# Editing a nanobody against lumazine-binding protein

Target, lumazine-binding protein from Micrococcales: MSEAAAVEAAVQQYVDGCKAADADAVRDAFDENSVMWGYLGPDYVTMTGAEFAANVVATAEPSGPEYSFEIHGITVTGDVAHAVLDERGFLGADFRNHFGLVKRDGAWRITSKVFTTV

Starting nanobody, numbered sequentially along its chain: QVQLVETGGGLVQAGGSLRLSCVASGGTFDINFLGWFRQAPGKERDFVAGIIGIINYTYYQDSVKGRFTISRDNAKNTVYLQMNSLKPEDTAVYYCKAFLTDLDGNKKKKKVWGRGTLVTVSS

Predicted starting complex, target first:
Amino acid sequence: MSEAAAVEAAVQQYVDGCKAADADAVRDAFDENSVMWGYLGPDYVTMTGAEFAANVVATAEPSGPEYSFEIHGITVTGDVAHAVLDERGFLGADFRNHFGLVKRDGAWRITSKVFTTV
Amino acid sequence: QVQLVETGGGLVQAGGSLRLSCVASGGTFDINFLGWFRQAPGKERDFVAGIIGIINYTYYQDSVKGRFTISRDNAKNTVYLQMNSLKPEDTAVYYCKAFLTDLDGNKKKKKVWGRGTLVTVSS
């Protein structure tokens, strides 16, 4: 598996967790020290990855059949990476997410999520 | 035990409005999510609108966006669904759902449903 494919797989775990409202899967996709910042509609929000998993994903309903996504914009430099996730039909809205990732102990994890509602 | 009771259903002509209320009572709890679902005859129960409590984020099924508004009154432990521009396809039993942490015991998380209120929209 190439490093780019491994980064994509880490983002795919986030996608699968959000789609299924599986908070444990989303929490495990994030680094333990992860933080996110972004715009939820017009509102600026910030929280840790763990807070997102526990307080947003865990309380949401699984996404419906209209949910769709695209992972792209993957760049890898050694043990750090960036990826873009476009998703539609999450929490009634569409989002573009910019992920920062690090590889630690053989696994890629999301350290940052900078996002906006589109 | 925590109970959810919906009120405000009834018969209304297409284009009309109704306001549903859901009151949570019976215990001490933190509410993590409040939402409305509906079940049309012969259909599965579908999500309509919700509030994720910690960030006070509201979101809607696409078919009701712009016509329905969810809101809450924390002092009254009540969630509302204002339904405007009603269509015959909005006819359903509307259910309130809460995802909450029960503070009267071991802080278990629970999903609680109301018993529903019927909304009929005539053409």

All structures and binding effects here are computed rather than measured.

## CDR2 and CDR3 along the target helix

The first mutant carries I54->F and I55->V in CDR2. Binder I54 rests against target N55, while I55 only grazes target L40, M47 and V56. Benchmarked against the start, it ranks higher for predicted binding and becomes the working design. F54 reaches target M47 and E51 as well as N55, and V55 settles against target L40. The ring probably covers more of the helix, though neither edit is tested alone.

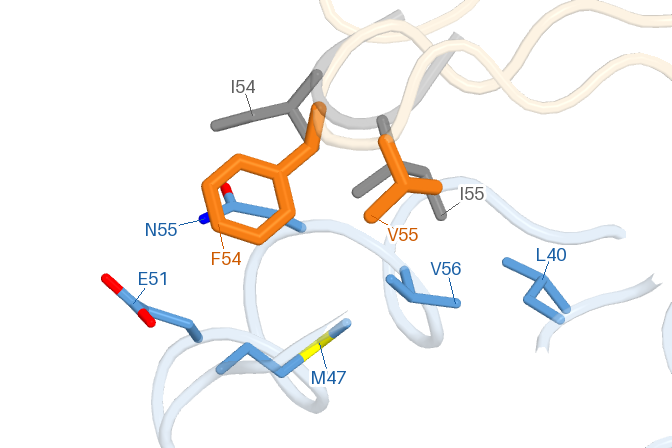
I54->F and I55->V near target L40, M47, E51, N55 and V56, with old side chains gray, new ones orange and target residues blue. The close-ups each come from a single predicted structure, whose polar contacts are dashed; the text counts only contacts that most of the models share.

Consider F99->V in CDR3, where the ring lies against target A58 and T59. Relative to the working design, predicted affinity is raised, and the edit is kept. V99 only brushes T59, so added contact does not explain the gain. A smaller side chain may let the surrounding interface seat more comfortably.

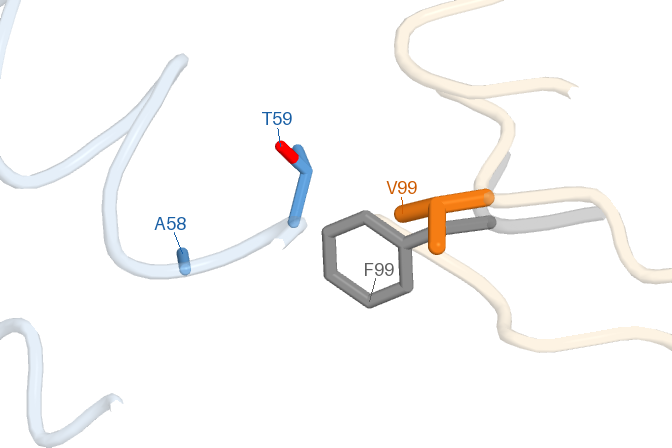
F99->V beside target A58 and T59.

Next come I52->R and Y57->D. Binder I52 touches target V56 and L91, while Y57 lies against target L40 and L91 and hydrogen-bonds to the L91 backbone. Binding drops sharply, per model, and both edits are discarded. The mutant cannot be placed reliably on the target. Charged groups are likely a poor match for this hydrophobic patch.

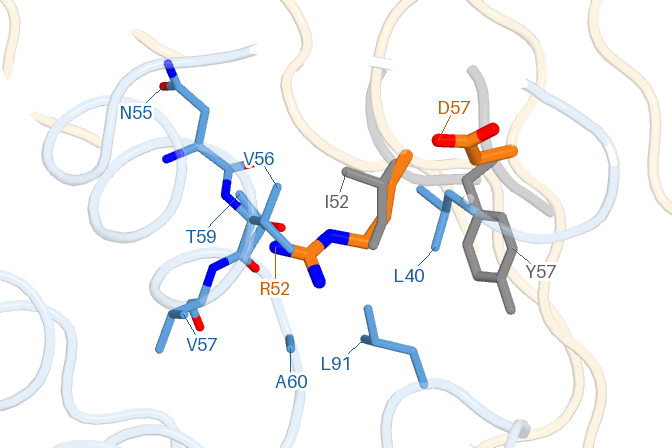
I52->R and Y57->D overlaid on the earlier pose, near target residues including L40, V56 and L91.

## CDR1 and the CDR3 loop

N32->L and G105->D change a CDR1 residue that skims target N55 and T59 and a CDR3 glycine with no steady contact. Against the working design, this mutant ranks higher for predicted binding, and both edits carry forward. L32 skims the same residues and D105 finds no lasting partner, so the contacts leave the improvement unexplained.

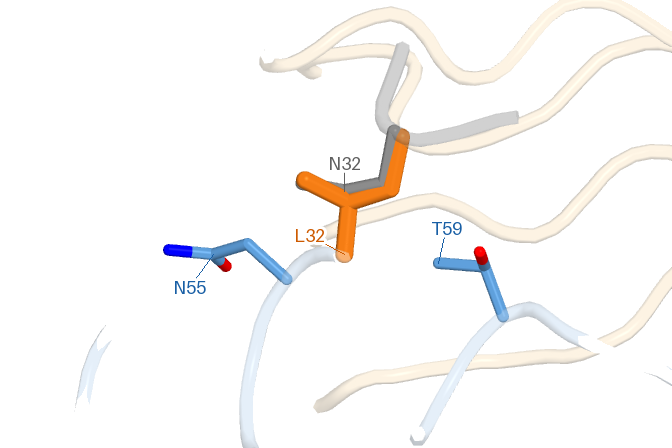
N32->L beside target N55 and T59.

Consider L100->I, at a CDR3 position that does not consistently touch the target. Predicted affinity is neither raised nor lowered appreciably, so L100 stays. I100 makes no steady contact either, and exchanging similar side chains here probably changes little.

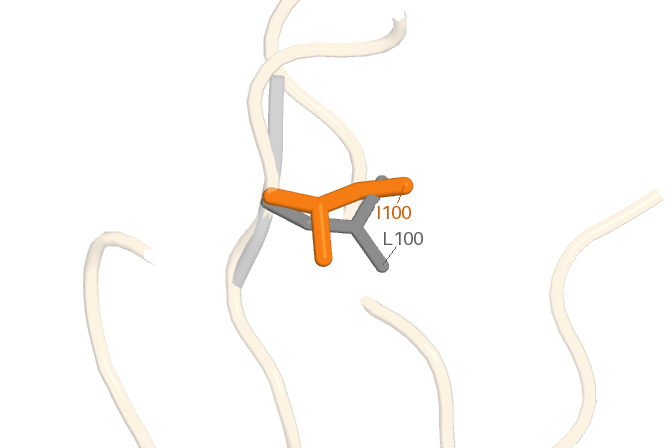
L100->I, with no target residue close enough to draw.

F33->Q replaces a CDR1 ring that leans on target T59. Modelled binding drops, and F33 is retained. Q33 still meets T59, and binder F47 picks up a contact with target E61. A flexible polar amide may cover the threonine less effectively than a flat ring.

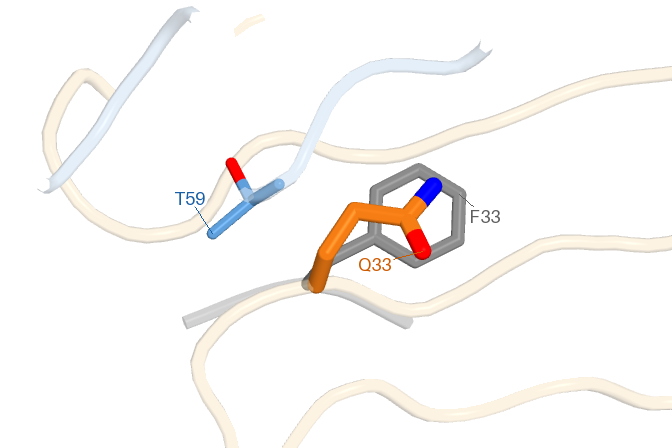
F33->Q beside target T59.

## CDR2 aromatics and CDR3 lysines

F54->T is paired with K97->H. Binder F54 covers target M47, E51 and N55, and K97 forms a salt bridge with target E61. The mutant ranks far below the working design for predicted binding and is set aside. No dependable pose emerges. Threonine offers less surface, and histidine is shorter than lysine and mostly neutral, so either edit could be responsible.

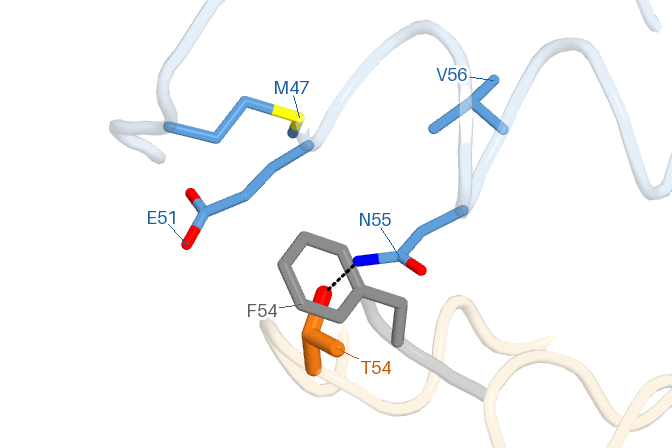
F54->T near target M47, E51, N55 and V56.

Consider F54->S with Y59->W, replacing that same ring at binder position 54 and a tyrosine that rests on target L91. Predicted affinity is greatly lowered, and neither edit is kept. The binding pose is uncertain. Serine plausibly leaves the helix uncovered, but the bulkier tryptophan may also contribute.

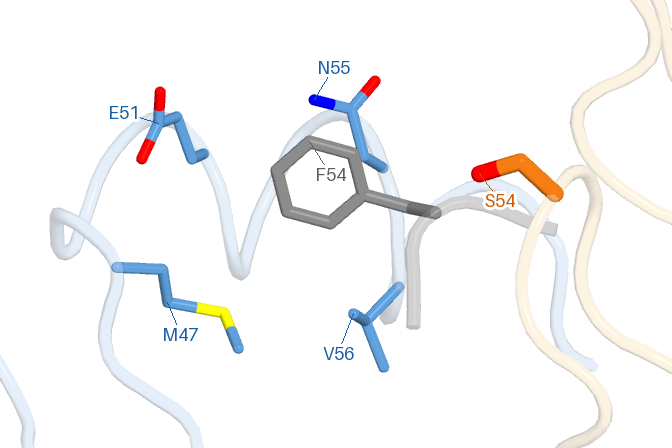
F54->S overlaid on the earlier pose, near target M47, E51, N55 and V56.

K107->D reverses the charge of a CDR3 residue with no regular target partner. Binding holds about steady, per model, and the working design keeps K107. D107 also lacks a stable contact, suggesting that charge here matters little.

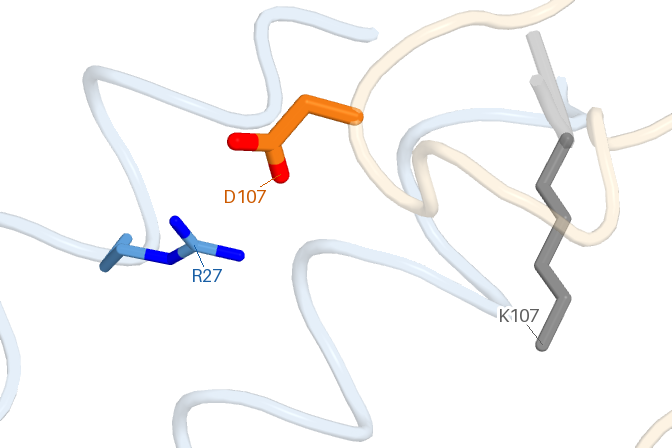
K107->D near target R27, with the old binder overlaid on the new pose.

## Packing around target L40 and T59

L32->F and V55->A enlarge a binder residue that grazes target N55 and T59 and trim one that sits against target L40. Benchmarked against the working design, the mutant ranks much lower for predicted binding and is dropped. Its placement is unreliable. Crowding at the helix and lost cover over L40 are both possible causes.

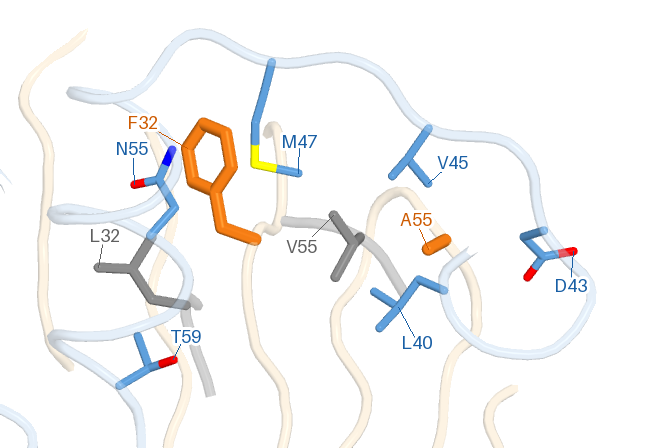
V55->A and L32->F near target L40, D43, V45, M47, N55 and T59.

Consider F33->W, F54->W and Y59->Q together. Binder F33 contacts target T59, F54 spans target M47, E51 and N55, and Y59 meets target L91. Computed affinity is lowered steeply, and none is adopted. There is no trustworthy pose to inspect. The tryptophans may be too large, or glutamine too polar for the leucine.

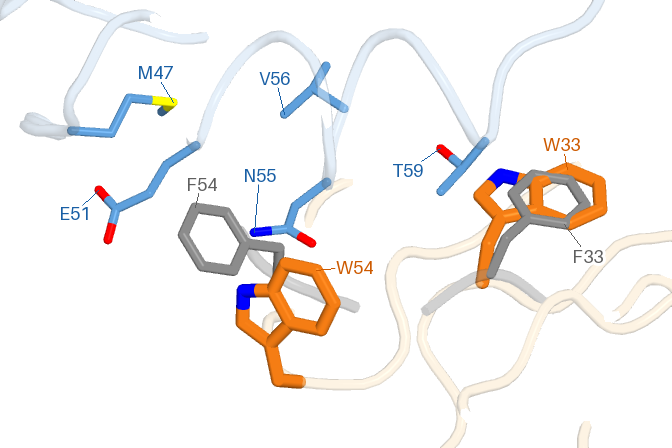
F54->W and F33->W overlaid on the earlier pose, near target M47, E51, N55, V56 and T59.

F33->L changes only the binder ring over target T59. Binding falls sharply, per model, so F33 stays. The mutant has no well-defined pose. Since both leucine and glutamine lose ground as single edits, the position seems to depend on the ring's shape more than on hydrophobicity alone.

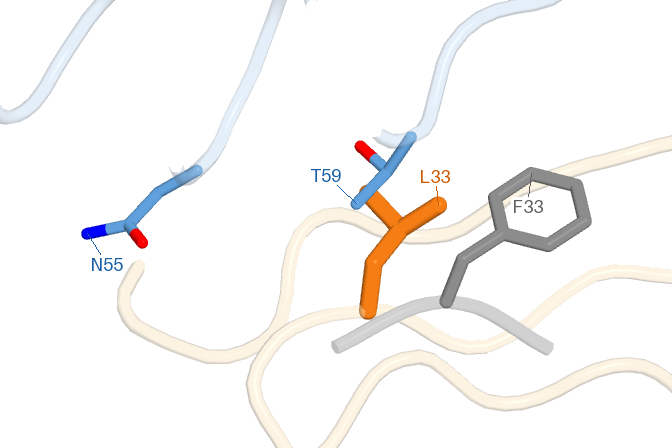
F33->L beside target N55 and T59.

V99->S puts a hydroxyl where the working design's valine now sits against target T59. The mutant ranks lower for predicted binding, and V99 is retained. S99 still touches T59 and hydrogen-bonds to its backbone. Binder L32 and F47 gain contacts with target T59 and E61, respectively, and binder K109 hydrogen-bonds to target N55. These additions may not repay the cost of stripping water from serine and losing valine's nonpolar surface.

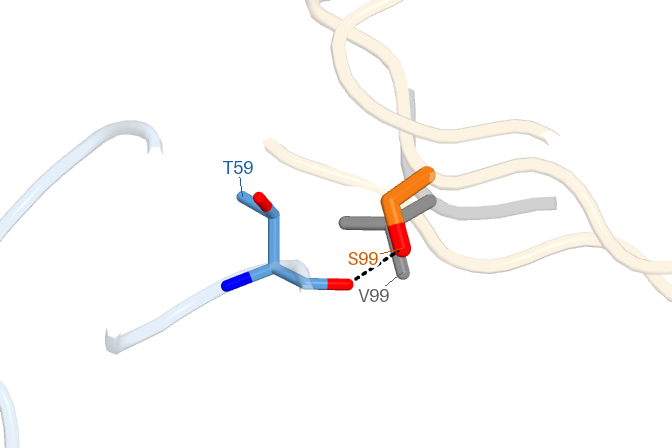
V99->S beside target T59.

## CDR2 and the target loop at L91

Consider I52->Y, F54->Y and Y57->L. Binder I52 touches target V56 and L91, F54 covers target M47, E51 and N55, and Y57 contacts target L40 and L91, with a hydrogen bond to the L91 backbone. Predicted affinity is far lower, and the working design stands. The pose is unresolved. Leucine's side chain cannot supply that hydrogen bond, and either new tyrosine might crowd its site, but the effects cannot be separated.

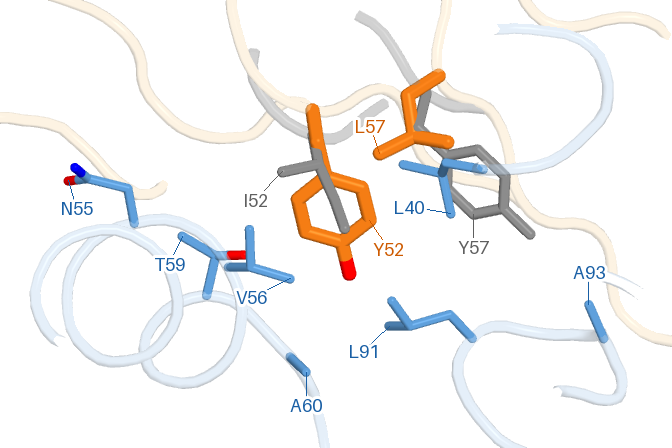
I52->Y and Y57->L overlaid on the earlier pose, near target residues including L40, V56 and L91.

G53->I, T58->S and K107->D all alter binder positions without steady target contacts. Binding rises, per model, and all three join the working design. None of the new residues makes a lasting contact, and binder K109 loses a hydrogen bond to the backbone of target A54, so the contacts do not account for the gain. K107->D alone is about neutral, which hints at a change in CDR2 shape, though a joint effect remains possible.

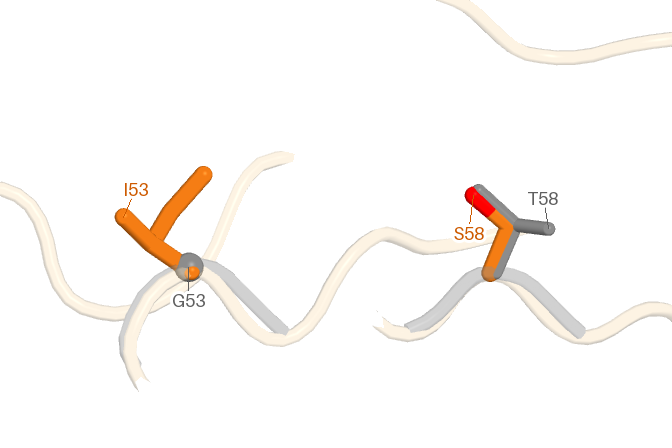
G53->I and T58->S, with no target residue close enough to draw.

Y57->S and Y59->W replace the binder tyrosines that lie against target L91. Y57 also touches target L40 and hydrogen-bonds to the L91 backbone. Against the working design, the mutant ranks far lower for predicted binding and is discarded. S57 hydrogen-bonds to the L40 backbone and to target D43, which it also rests against, while W59 touches L91 and bonds to its backbone.

Elsewhere, binder I52, F54 and V55 lose contact with target L91, M47 and L40, respectively. V55 meets target V45 instead, binder F47 reaches target G92, and binder D62 comes close to the like-charged target D94. Disrupted hydrophobic packing and charge repulsion probably outweigh the new hydrogen bonds.

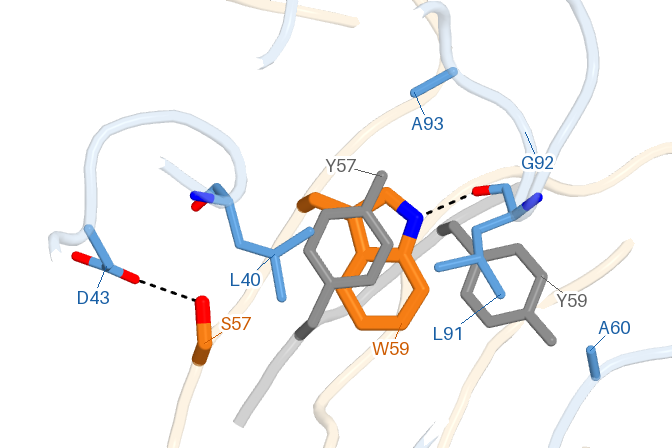
Y57->S and Y59->W near target L40, D43, A60, L91, G92 and A93.

## The whole interface

The best design carries N32->L, G53->I, I54->F, I55->V, T58->S, F99->V, G105->D and K107->D. It ranks far above the start for predicted binding, and its interface is modelled with confidence.

Final sequence: QVQLVETGGGLVQAGGSLRLSCVASGGTFDILFLGWFRQAPGKERDFVAGIIIFVNYSYYQDSVKGRFTISRDNAKNTVYLQMNSLKPEDTAVYYCKAVLTDLDDNDKKKKVWGRGTLVTVSS

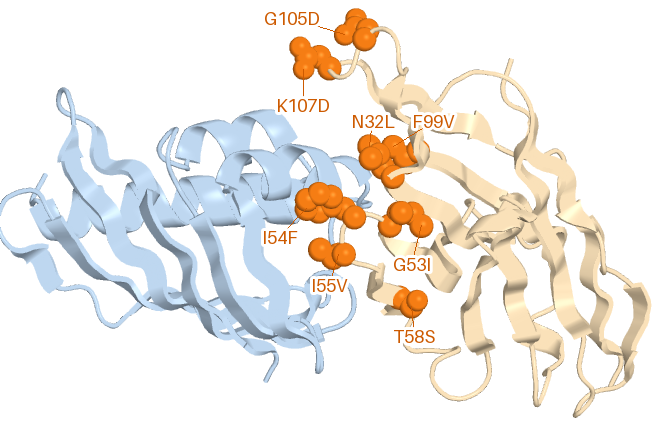
The final complex, with the target pale blue, the binder pale orange and side chains that differ from the start as orange spheres.

The predictions favor a hydrophobic, aromatic CDR2. Binder I52, V55, Y57 and Y59 cover the patch formed by target L40, V56 and L91, while F54 spans target M47, E51 and N55. These preferences come from combined edits, so each residue's share is uncertain. The evidence is cleaner at target T59, where single edits favor phenylalanine at binder position 33 and a compact, nonpolar valine at 99.

A few polar links accompany this packing in the model: binder Y57 and K65 hydrogen-bond to the backbones of target L91 and G92, and binder K97 pairs with target E61. Binder F37 also rests on E61, and K109 on target A58.

The predictions disfavor replacing the ring at binder position 33 and putting either phenylalanine or serine at 99. They also disfavor combinations that put charges at 52 and 57, shrink V55, or replace F54, Y57, Y59 or K97. Extra hydrogen bonds are not expected to help when they come at the cost of well-fitted nonpolar contact.